Mutating a nanobody against a tetratricopeptide repeat protein

The target is a tetratricopeptide repeat protein from Bacillota, possibly just one domain of it. The site is almost entirely helical, and the binder is a 122-residue nanobody. All structures and binding effects here are computed, not measured in a laboratory.

Target sequence: MTKEQFKEALVEKIGGTSFGDEIIEELTVDFDPQKYAQNAKDKLDDRTGAILGWAHKYYENGEYAKAAAEYEKACVVMKALEAIK

Starting nanobody: EVQLQASGGGLVQAGGSLRLSCAASGSIDDLFKSAWYRQSPGKERELVAKSLIYGTRYADSVKGRFTISNDAAKNTVDLQMNSLKPEDTAVYYCNAGFLYEVGGVRGDYSVWGQGTQVTVSS

Computed backbone of the complex, before any changes:
Amino acid sequence: MTKEQFKEALVEKIGGTSFGDEIIEELTVDFDPQKYAQNAKDKLDDRTGAILGWAHKYYENGEYAKAAAEYEKACVVMKALEAIK
Amino acid sequence: EVQLQASGGGLVQAGGSLRLSCAASGSIDDLFKSAWYRQSPGKERELVAKSLIYGTRYADSVKGRFTISNDAAKNTVDLQMNSLKPEDTAVYYCNAGFLYEVGGVRGDYSVWGQGTQVTVSS
């Protein structure tokens, strides 16, 4: 798979929003044809961990709109993971 | 930044057990990720175990034998290794991710500990 093919697969799943485009850039900036899928999964695991960590903090503090915004980011990450299989 | 120090490696017979410990230089209250990786000579570093808020993953080769855990009281990330095999011989590295907020700006970072050698003799 080429970098362009990988990027297009990601754009199909998560492109067209500010956060989705940020994820696409993060996953493609250091593309390696042999490791891109594992590298992307590792990056998305870390992103998901941090996103859910912040969602939990906001929820515990009663900041429910901010927690909901973090959960929306987690959904974008889950869609990106579907593109990497 | 929090720093990590791994310990607990050594020489052990096949079938034996070791417990690795990764001590943090500060509080782990904002930990969102802990992980252990290993690297054998001539190979790339590979994931052994990863613990996230929503679940824990293990490499297929260590499932049922290794257990990752956190100890908030000791500020450590631990890896219990049972039923060790010669192919488990490697330098083991801990990795952890932390949330932070400074002046209303939030973020995260991750850090690596130095390696600890595990050698399993047949």

Numbering runs sequentially along each chain, without an antibody scheme. On the target, the site includes an acidic patch (Asp42, Asp45, Asp46), a largely nonpolar stretch (Gly49, Ala50, Leu52, Gly53, Trp54), then Lys57, Tyr58, Glu70 and Lys73, plus Lys35 in a loop. The nanobody engages it with all three CDR loops and one framework residue. Each step mutates the best design so far, which I call the template, and mutations are always in the binder.

1. With arginine in place of Gly55 in CDR2, the variant is predicted to perform on par with the template. Glycine makes no lasting contact, and arginine only grazes target Asp45. The charges are complementary, but no salt bridge forms, and the template stands.

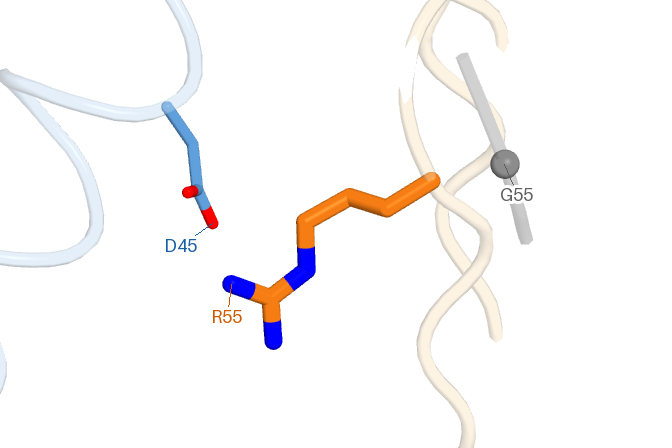
Arginine in place of Gly55 beside target Asp45, with the old side chain gray, the new one orange and target residues blue. Only one of the repeated predictions is pictured each time, with dashes for its possible hydrogen bonds; the description keeps to bonds found in a majority of the models.

2. Asparagine in place of Lys33 (CDR1), with aspartate in place of both Arg57 (CDR2) and Leu99 (CDR3), gives a far weaker predicted binder, which cannot be placed reliably on the target. In the template, Lys33 and Arg57 form salt bridges with target Asp46 and Asp45, while Leu99 rests on target Ala50, Gly53, Trp54 and Lys57. Stripping positive charge from an acidic patch and putting a carboxylate on a nonpolar surface could each contribute.

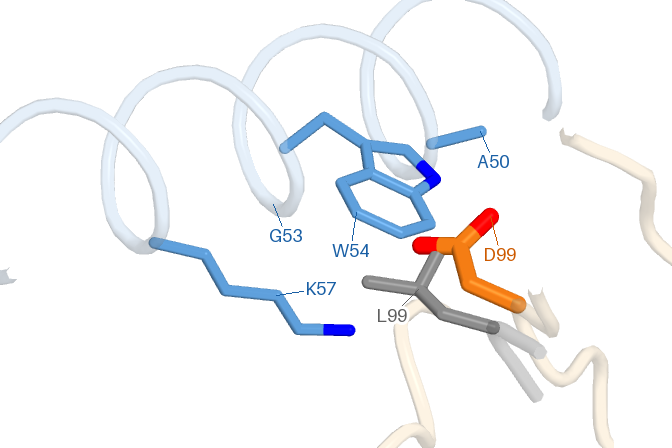
Aspartate in place of Leu99, with target Ala50, Gly53, Trp54 and Lys57.

3. For glycine in place of Tyr54 together with arginine in place of Gly55, the computed verdict is essentially unchanged binding. The tyrosine's packing on target Thr48 and Leu52 disappears, but Arg55 now pairs with target Asp45, and binder Ile53 settles against target Leu52. These gains may offset the loss, or the ring may be worth little. Neither mutation is kept.

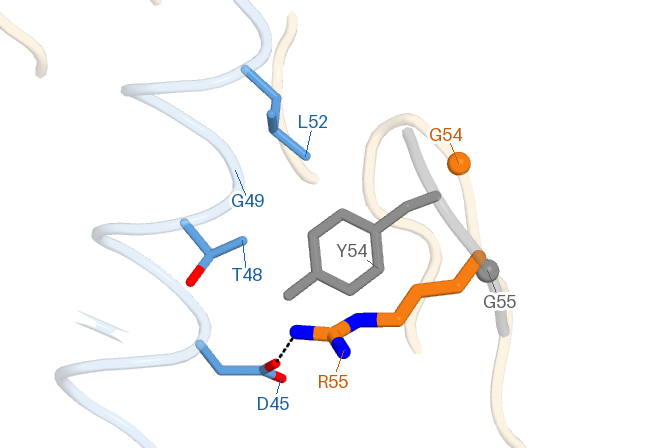
Glycine in place of Tyr54 and arginine in place of Gly55, with target Asp45, Thr48, Gly49 and Leu52.

4. With valine in place of Phe32 (CDR1), arginine in place of Tyr54 and lysine in place of Arg106 (CDR3), the complex is predicted to bind less tightly. In the template, Phe32 covers target Asp46, Gly49 and Ala50, Tyr54 meets target Thr48 and Leu52, and Arg106 lies on target Trp54 while pairing with Glu70. Valine may be too short to replace the ring, but with no dependable model of this complex I cannot assign the blame.

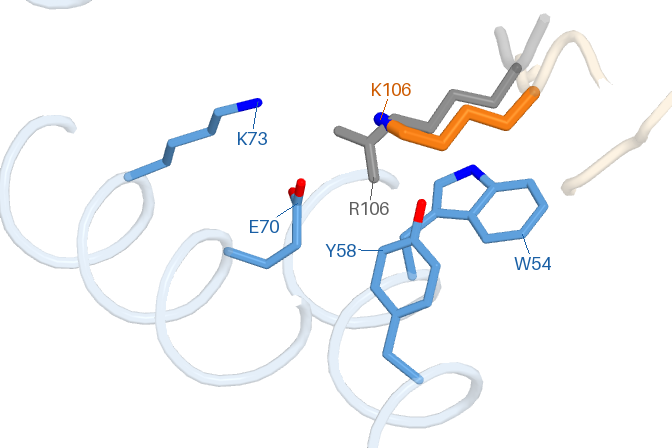
Lysine in place of Arg106, with target Trp54, Tyr58, Glu70 and Lys73.

5. When tyrosine is introduced in place of Phe32 and threonine in place of Ser110 (CDR3), the predicted complex is tighter, and this becomes the template. The ring still lies over target Gly49 and Ala50, whose small size lets a flat side chain approach the helix, but it leaves Asp46. Binder Leu99 also loses target Lys57, and position 110 makes no persistent contact either way. The contacts do not explain the gain, and neither mutation can be credited alone.

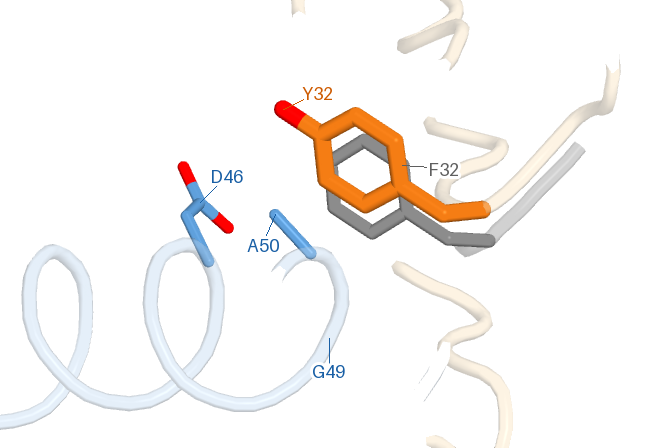
Tyrosine in place of Phe32, with target Asp46, Gly49 and Ala50.

6. Asparagine in place of both Asp30 (CDR1) and Lys33, with leucine in place of Tyr54, yields a binder expected to grip less firmly. Position 30 trades its salt bridge with target Lys57 for a hydrogen bond, and both Asn33 and binder Lys50 are left without a bridge to target Asp46. Tyr54, which in this template hydrogen-bonds to target Asp45 and packs on Thr48, Gly49 and Leu52, gives way to a leucine reaching only the last of these. Binder Tyr32 gains a hydrogen bond to target Asp46, but binder Asp108 now sits near that same negative charge. Poorer charge pairing is a plausible cause.

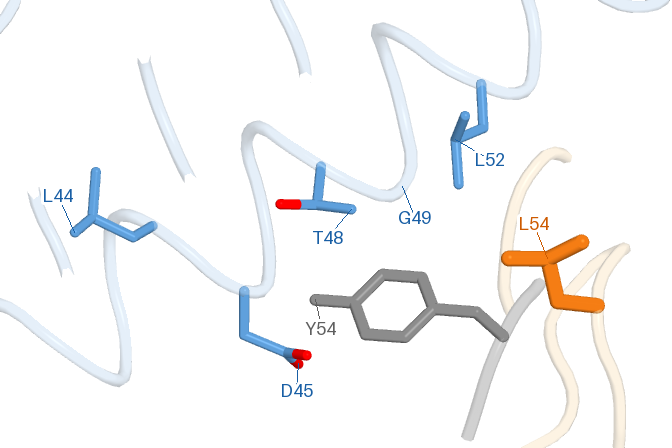
Leucine in place of Tyr54, with target Leu44, Asp45, Thr48, Gly49 and Leu52.

7. With alanine in place of Leu52 in CDR2, the variant performs worse than the template in the prediction. Leucine packs against target Asp45, which alanine cannot reach, and a new contact between binder Ile53 and target Leu52 does not make up for it. I infer that even the acidic patch rewards some nonpolar bulk.

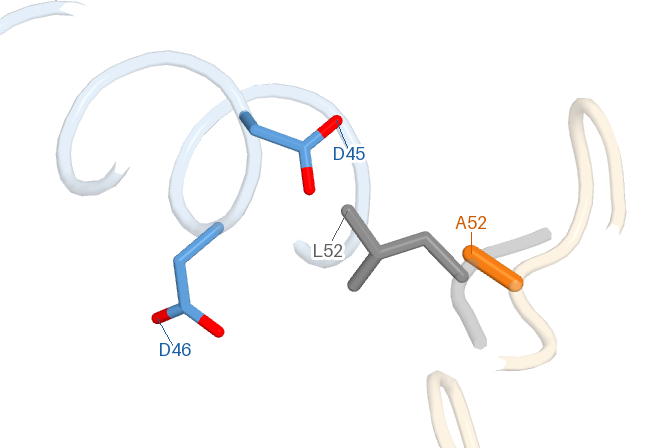
Alanine in place of binder Leu52, with target Asp45 and Asp46.

8. Tyrosine in place of Lys33, with valine in place of both Leu52 and Tyr100 (CDR3), makes a much weaker predicted binder with no trustworthy docked arrangement. Tyrosine cannot reproduce the lysine's salt bridge to target Asp46, and valine shortens the side chain that lay on target Asp45. Since Tyr100 only brushes target Trp54, I suspect the first two mutations, though they are not separated here.

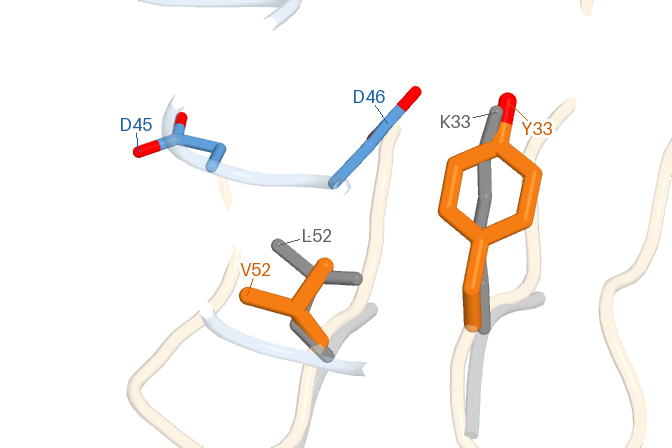
Valine in place of Leu52 and tyrosine in place of Lys33, with target Asp45 and Asp46, the variant superimposed on the earlier design's pose.

9. The computed verdict on isoleucine in place of Leu99 is reduced binding. Both isomers contact target Ala50, Gly53 and Trp54. Elsewhere, binder Asp108 leaves target Ala50, while binder Tyr32 and Arg57 gain packing on target Asp46 and Asp45. That gives no clear explanation, though branching nearer the backbone may fit this surface less well.

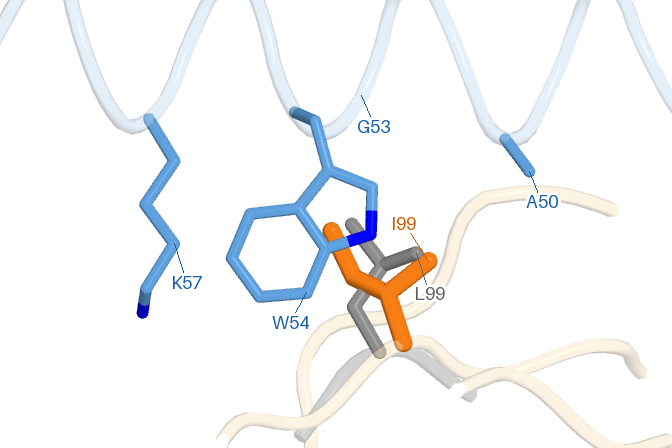
Isoleucine in place of Leu99, with target Ala50, Gly53, Trp54 and Lys57.

10. With histidine in place of Lys50 (CDR2), serine in place of Tyr100 and valine in place of Arg106, the modelled complex binds less tightly. Lys50 hydrogen-bonds to the backbone of target Asp42 and pairs with Asp46, whereas the shorter, mostly neutral histidine merely leans on Asp45. Valine keeps the contact with target Trp54 but gives up both the bridge to Glu70 and the like-charge approach to Lys73. Position 100 stays marginal. Losing the lysine may well matter, but it is not isolated.

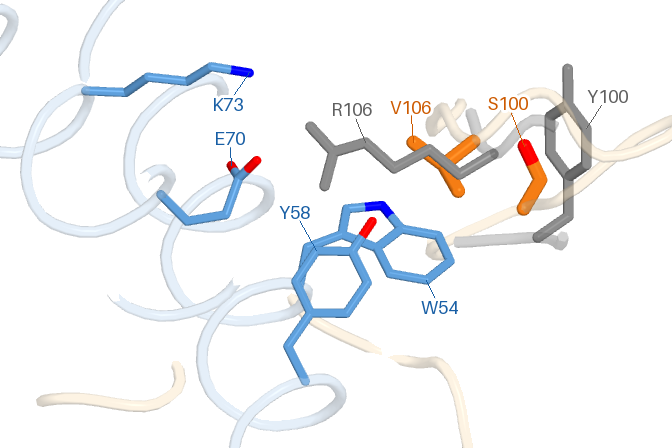
Valine in place of Arg106 and serine in place of Tyr100, with target Trp54, Tyr58, Glu70 and Lys73.

11. When phenylalanine goes in place of Tyr54, isoleucine in place of Tyr100 and methionine in place of Asp108 (CDR3), the complex is predicted to be weaker. Phenylalanine retains target Thr48 and Leu52 but loses Gly49 and the hydrogen bonds to Asp45. Methionine adds target Arg47 to the existing Ala50 contact, and Ile100 still only skims target Trp54. The extra packing evidently does not compensate, and the cause remains unresolved.

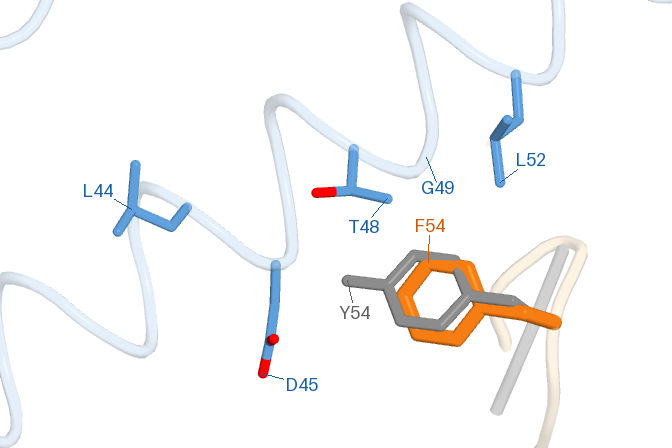
Phenylalanine in place of Tyr54, with target Leu44, Asp45, Thr48, Gly49 and Leu52.

12. Proline in place of Arg57 yields a binder predicted to hold the target less firmly. The salt bridge to target Asp45 vanishes, and binder Lys33 and Leu52 lose their packing on target Asp46 and Asp45. The arginine probably helps seat the binder on the acidic patch, although proline may also disturb the backbone.

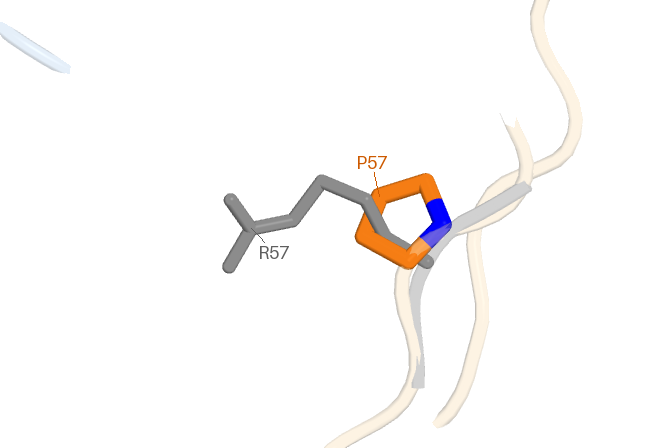
Proline in place of Arg57, with the old binder superimposed on the new pose and no target residue near enough to draw.

13. With aspartate in place of Glu101 in CDR3, the variant is expected to perform about as well as the template, which stays. Either acid lies at the fringe of target Trp54, so shortening it plausibly matters little. Binder Arg106 picks up target Tyr58 without evident benefit.

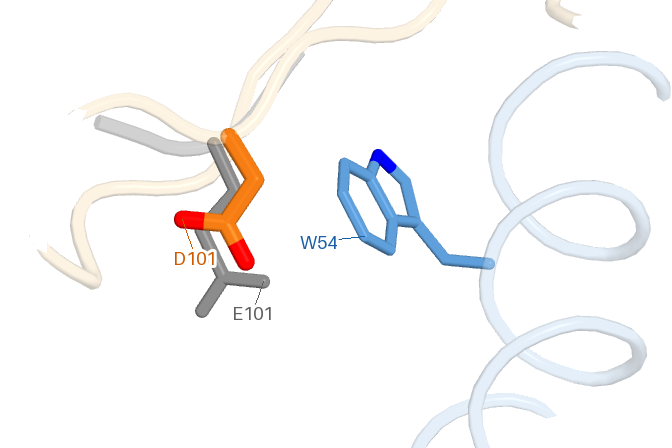
Aspartate in place of Glu101, with target Trp54.

14. Leucine in place of Arg57 plus tyrosine in place of Leu99 gives a far weaker predicted binder, and no convincing complex emerges. Leucine has no charge to pair with target Asp45, and tyrosine may be too large for the surface formed by target Ala50, Gly53 and Trp54. Both positions have already proved sensitive to single mutations.

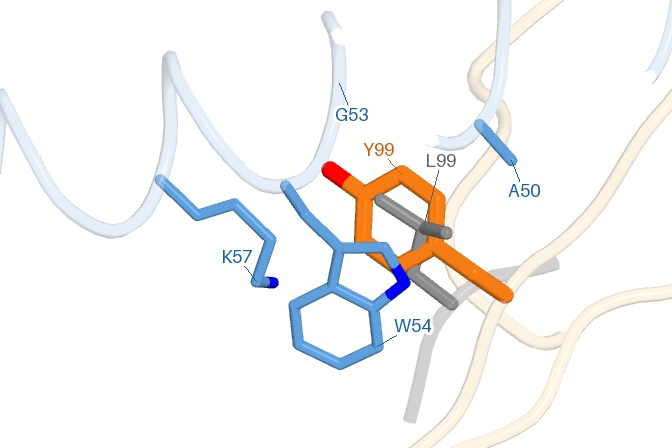
Tyrosine in place of Leu99, with target Ala50, Gly53, Trp54 and Lys57.

15. For tyrosine in place of Asp30, the predicted verdict is reduced binding. The ring packs against target Lys57 where the carboxylate formed a salt bridge, and binder Lys33 and Asp108 lose their packing on target Asp46 and Ala50. As with the asparagine in step 6, contact with this lysine seems a poor substitute for an opposite charge.

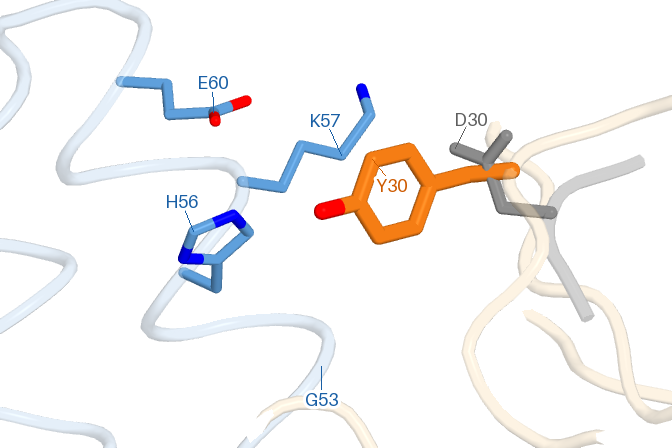
Tyrosine in place of Asp30, with target Gly53, His56, Lys57 and Glu60.

16. With leucine in place of Ile28 (CDR1), glycine in place of Tyr54 and arginine in place of Val105 (CDR3), the complex is computed to bind more tightly, and it becomes the template. Positions 28 and 105 have no sustained target contact before or after. Glycine surrenders the tyrosine's hydrogen bonds and packing, only grazing target Leu52. Meanwhile binder Leu52 gains target Asp46, Leu99 regains target Lys57, and Arg106 reaches target Tyr58. Removing the ring may let the loops settle, but glycine brought no net gain in step 3, so the credit belongs to the set.

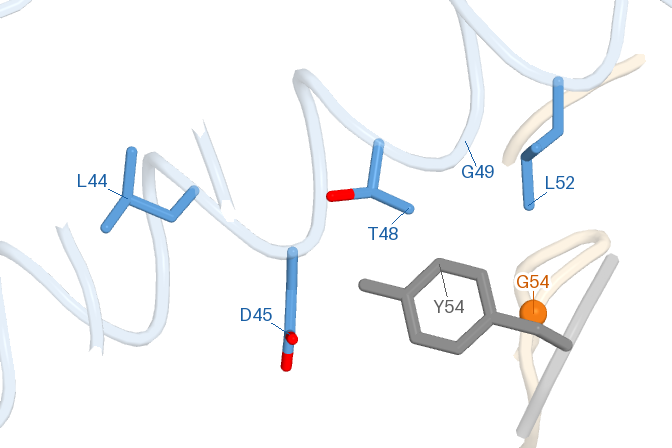
Glycine in place of Tyr54, with target Leu44, Asp45, Thr48, Gly49 and Leu52.

17. When isoleucine is introduced in place of Tyr100 and leucine in place of Asp108, the modelled complex is weaker. Position 100 remains peripheral to target Trp54, and position 108 still meets target Ala50, but the backbone of binder Gly107 loses its hydrogen bond to that tryptophan. As in step 11, the original residues may be supporting the shape of CDR3.

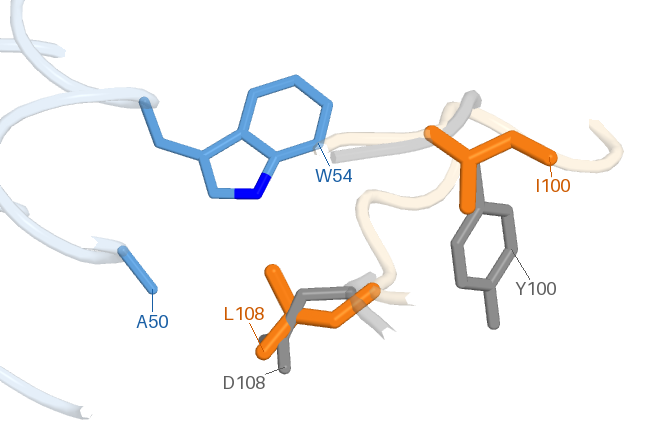
Leucine in place of Asp108 and isoleucine in place of Tyr100, with target Ala50 and Trp54.

18. Proline in place of Arg106 yields a binder predicted to grip more firmly, and it is kept. Arginine packed on target Trp54 and Tyr58 and paired with Glu70, but brought its charge close to Lys73. Proline packs on Trp54 and Glu70 without that repulsion, and its ring may stiffen the loop. Valine also removed the charge in step 10, but its companion mutations could have masked any benefit.

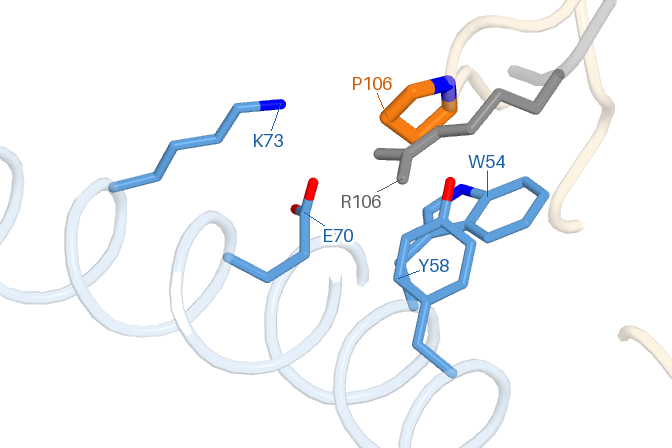
Proline in place of Arg106, with target Trp54, Tyr58, Glu70 and Lys73.

The design from step 18 is the best overall, carrying Leu28, Tyr32, Gly54, Arg105, Pro106 and Thr110. It is predicted to bind far better than the starting nanobody, though its modelled interface is only moderately confident.

Final nanobody: EVQLQASGGGLVQAGGSLRLSCAASGSLDDLYKSAWYRQSPGKERELVAKSLIGGTRYADSVKGRFTISNDAAKNTVDLQMNSLKPEDTAVYYCNAGFLYEVGGRPGDYTVWGQGTQVTVSS

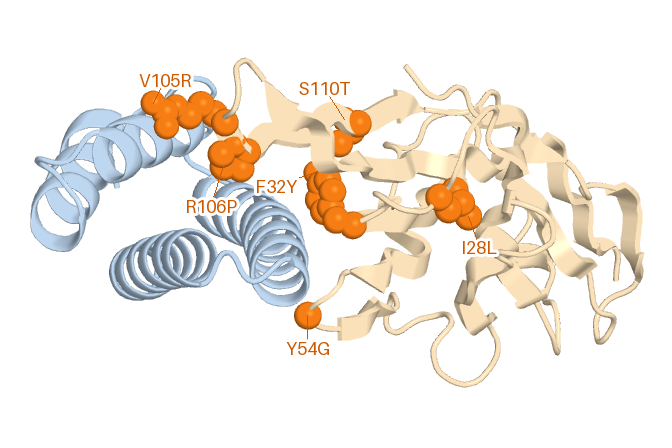
The whole final complex, with the target pale blue, the binder pale orange and side chains that differ from the start as orange spheres.

The predictions favor a binder that matches charge on either side of a nonpolar center. Target Asp45 and Asp46 call for long, positive side chains at binder positions 33, 50 and 57, with leucine packing alongside at 52. Target Lys57 prefers an acid at binder position 30. Framework Glu44 also pairs with target Lys35, though it is never tested.

In the center, the models favor an aromatic ring at binder position 32 over target Gly49 and Ala50, and leucine specifically at 99 against target Ala50, Gly53, Trp54 and Lys57. That tryptophan also suits proline at binder position 106 and a backbone hydrogen bond from Gly107. Binder position 54 needs no side chain.

The predictions argue against removing the charges that face target Asp45, Asp46 and Lys57, shrinking binder Leu52, reshaping Leu99, or replacing Tyr100 and Asp108 together with greasy aliphatic residues. A salt bridge is not automatically worth keeping, either: beside target Glu70, where Lys73 is also close, they favor proline over arginine.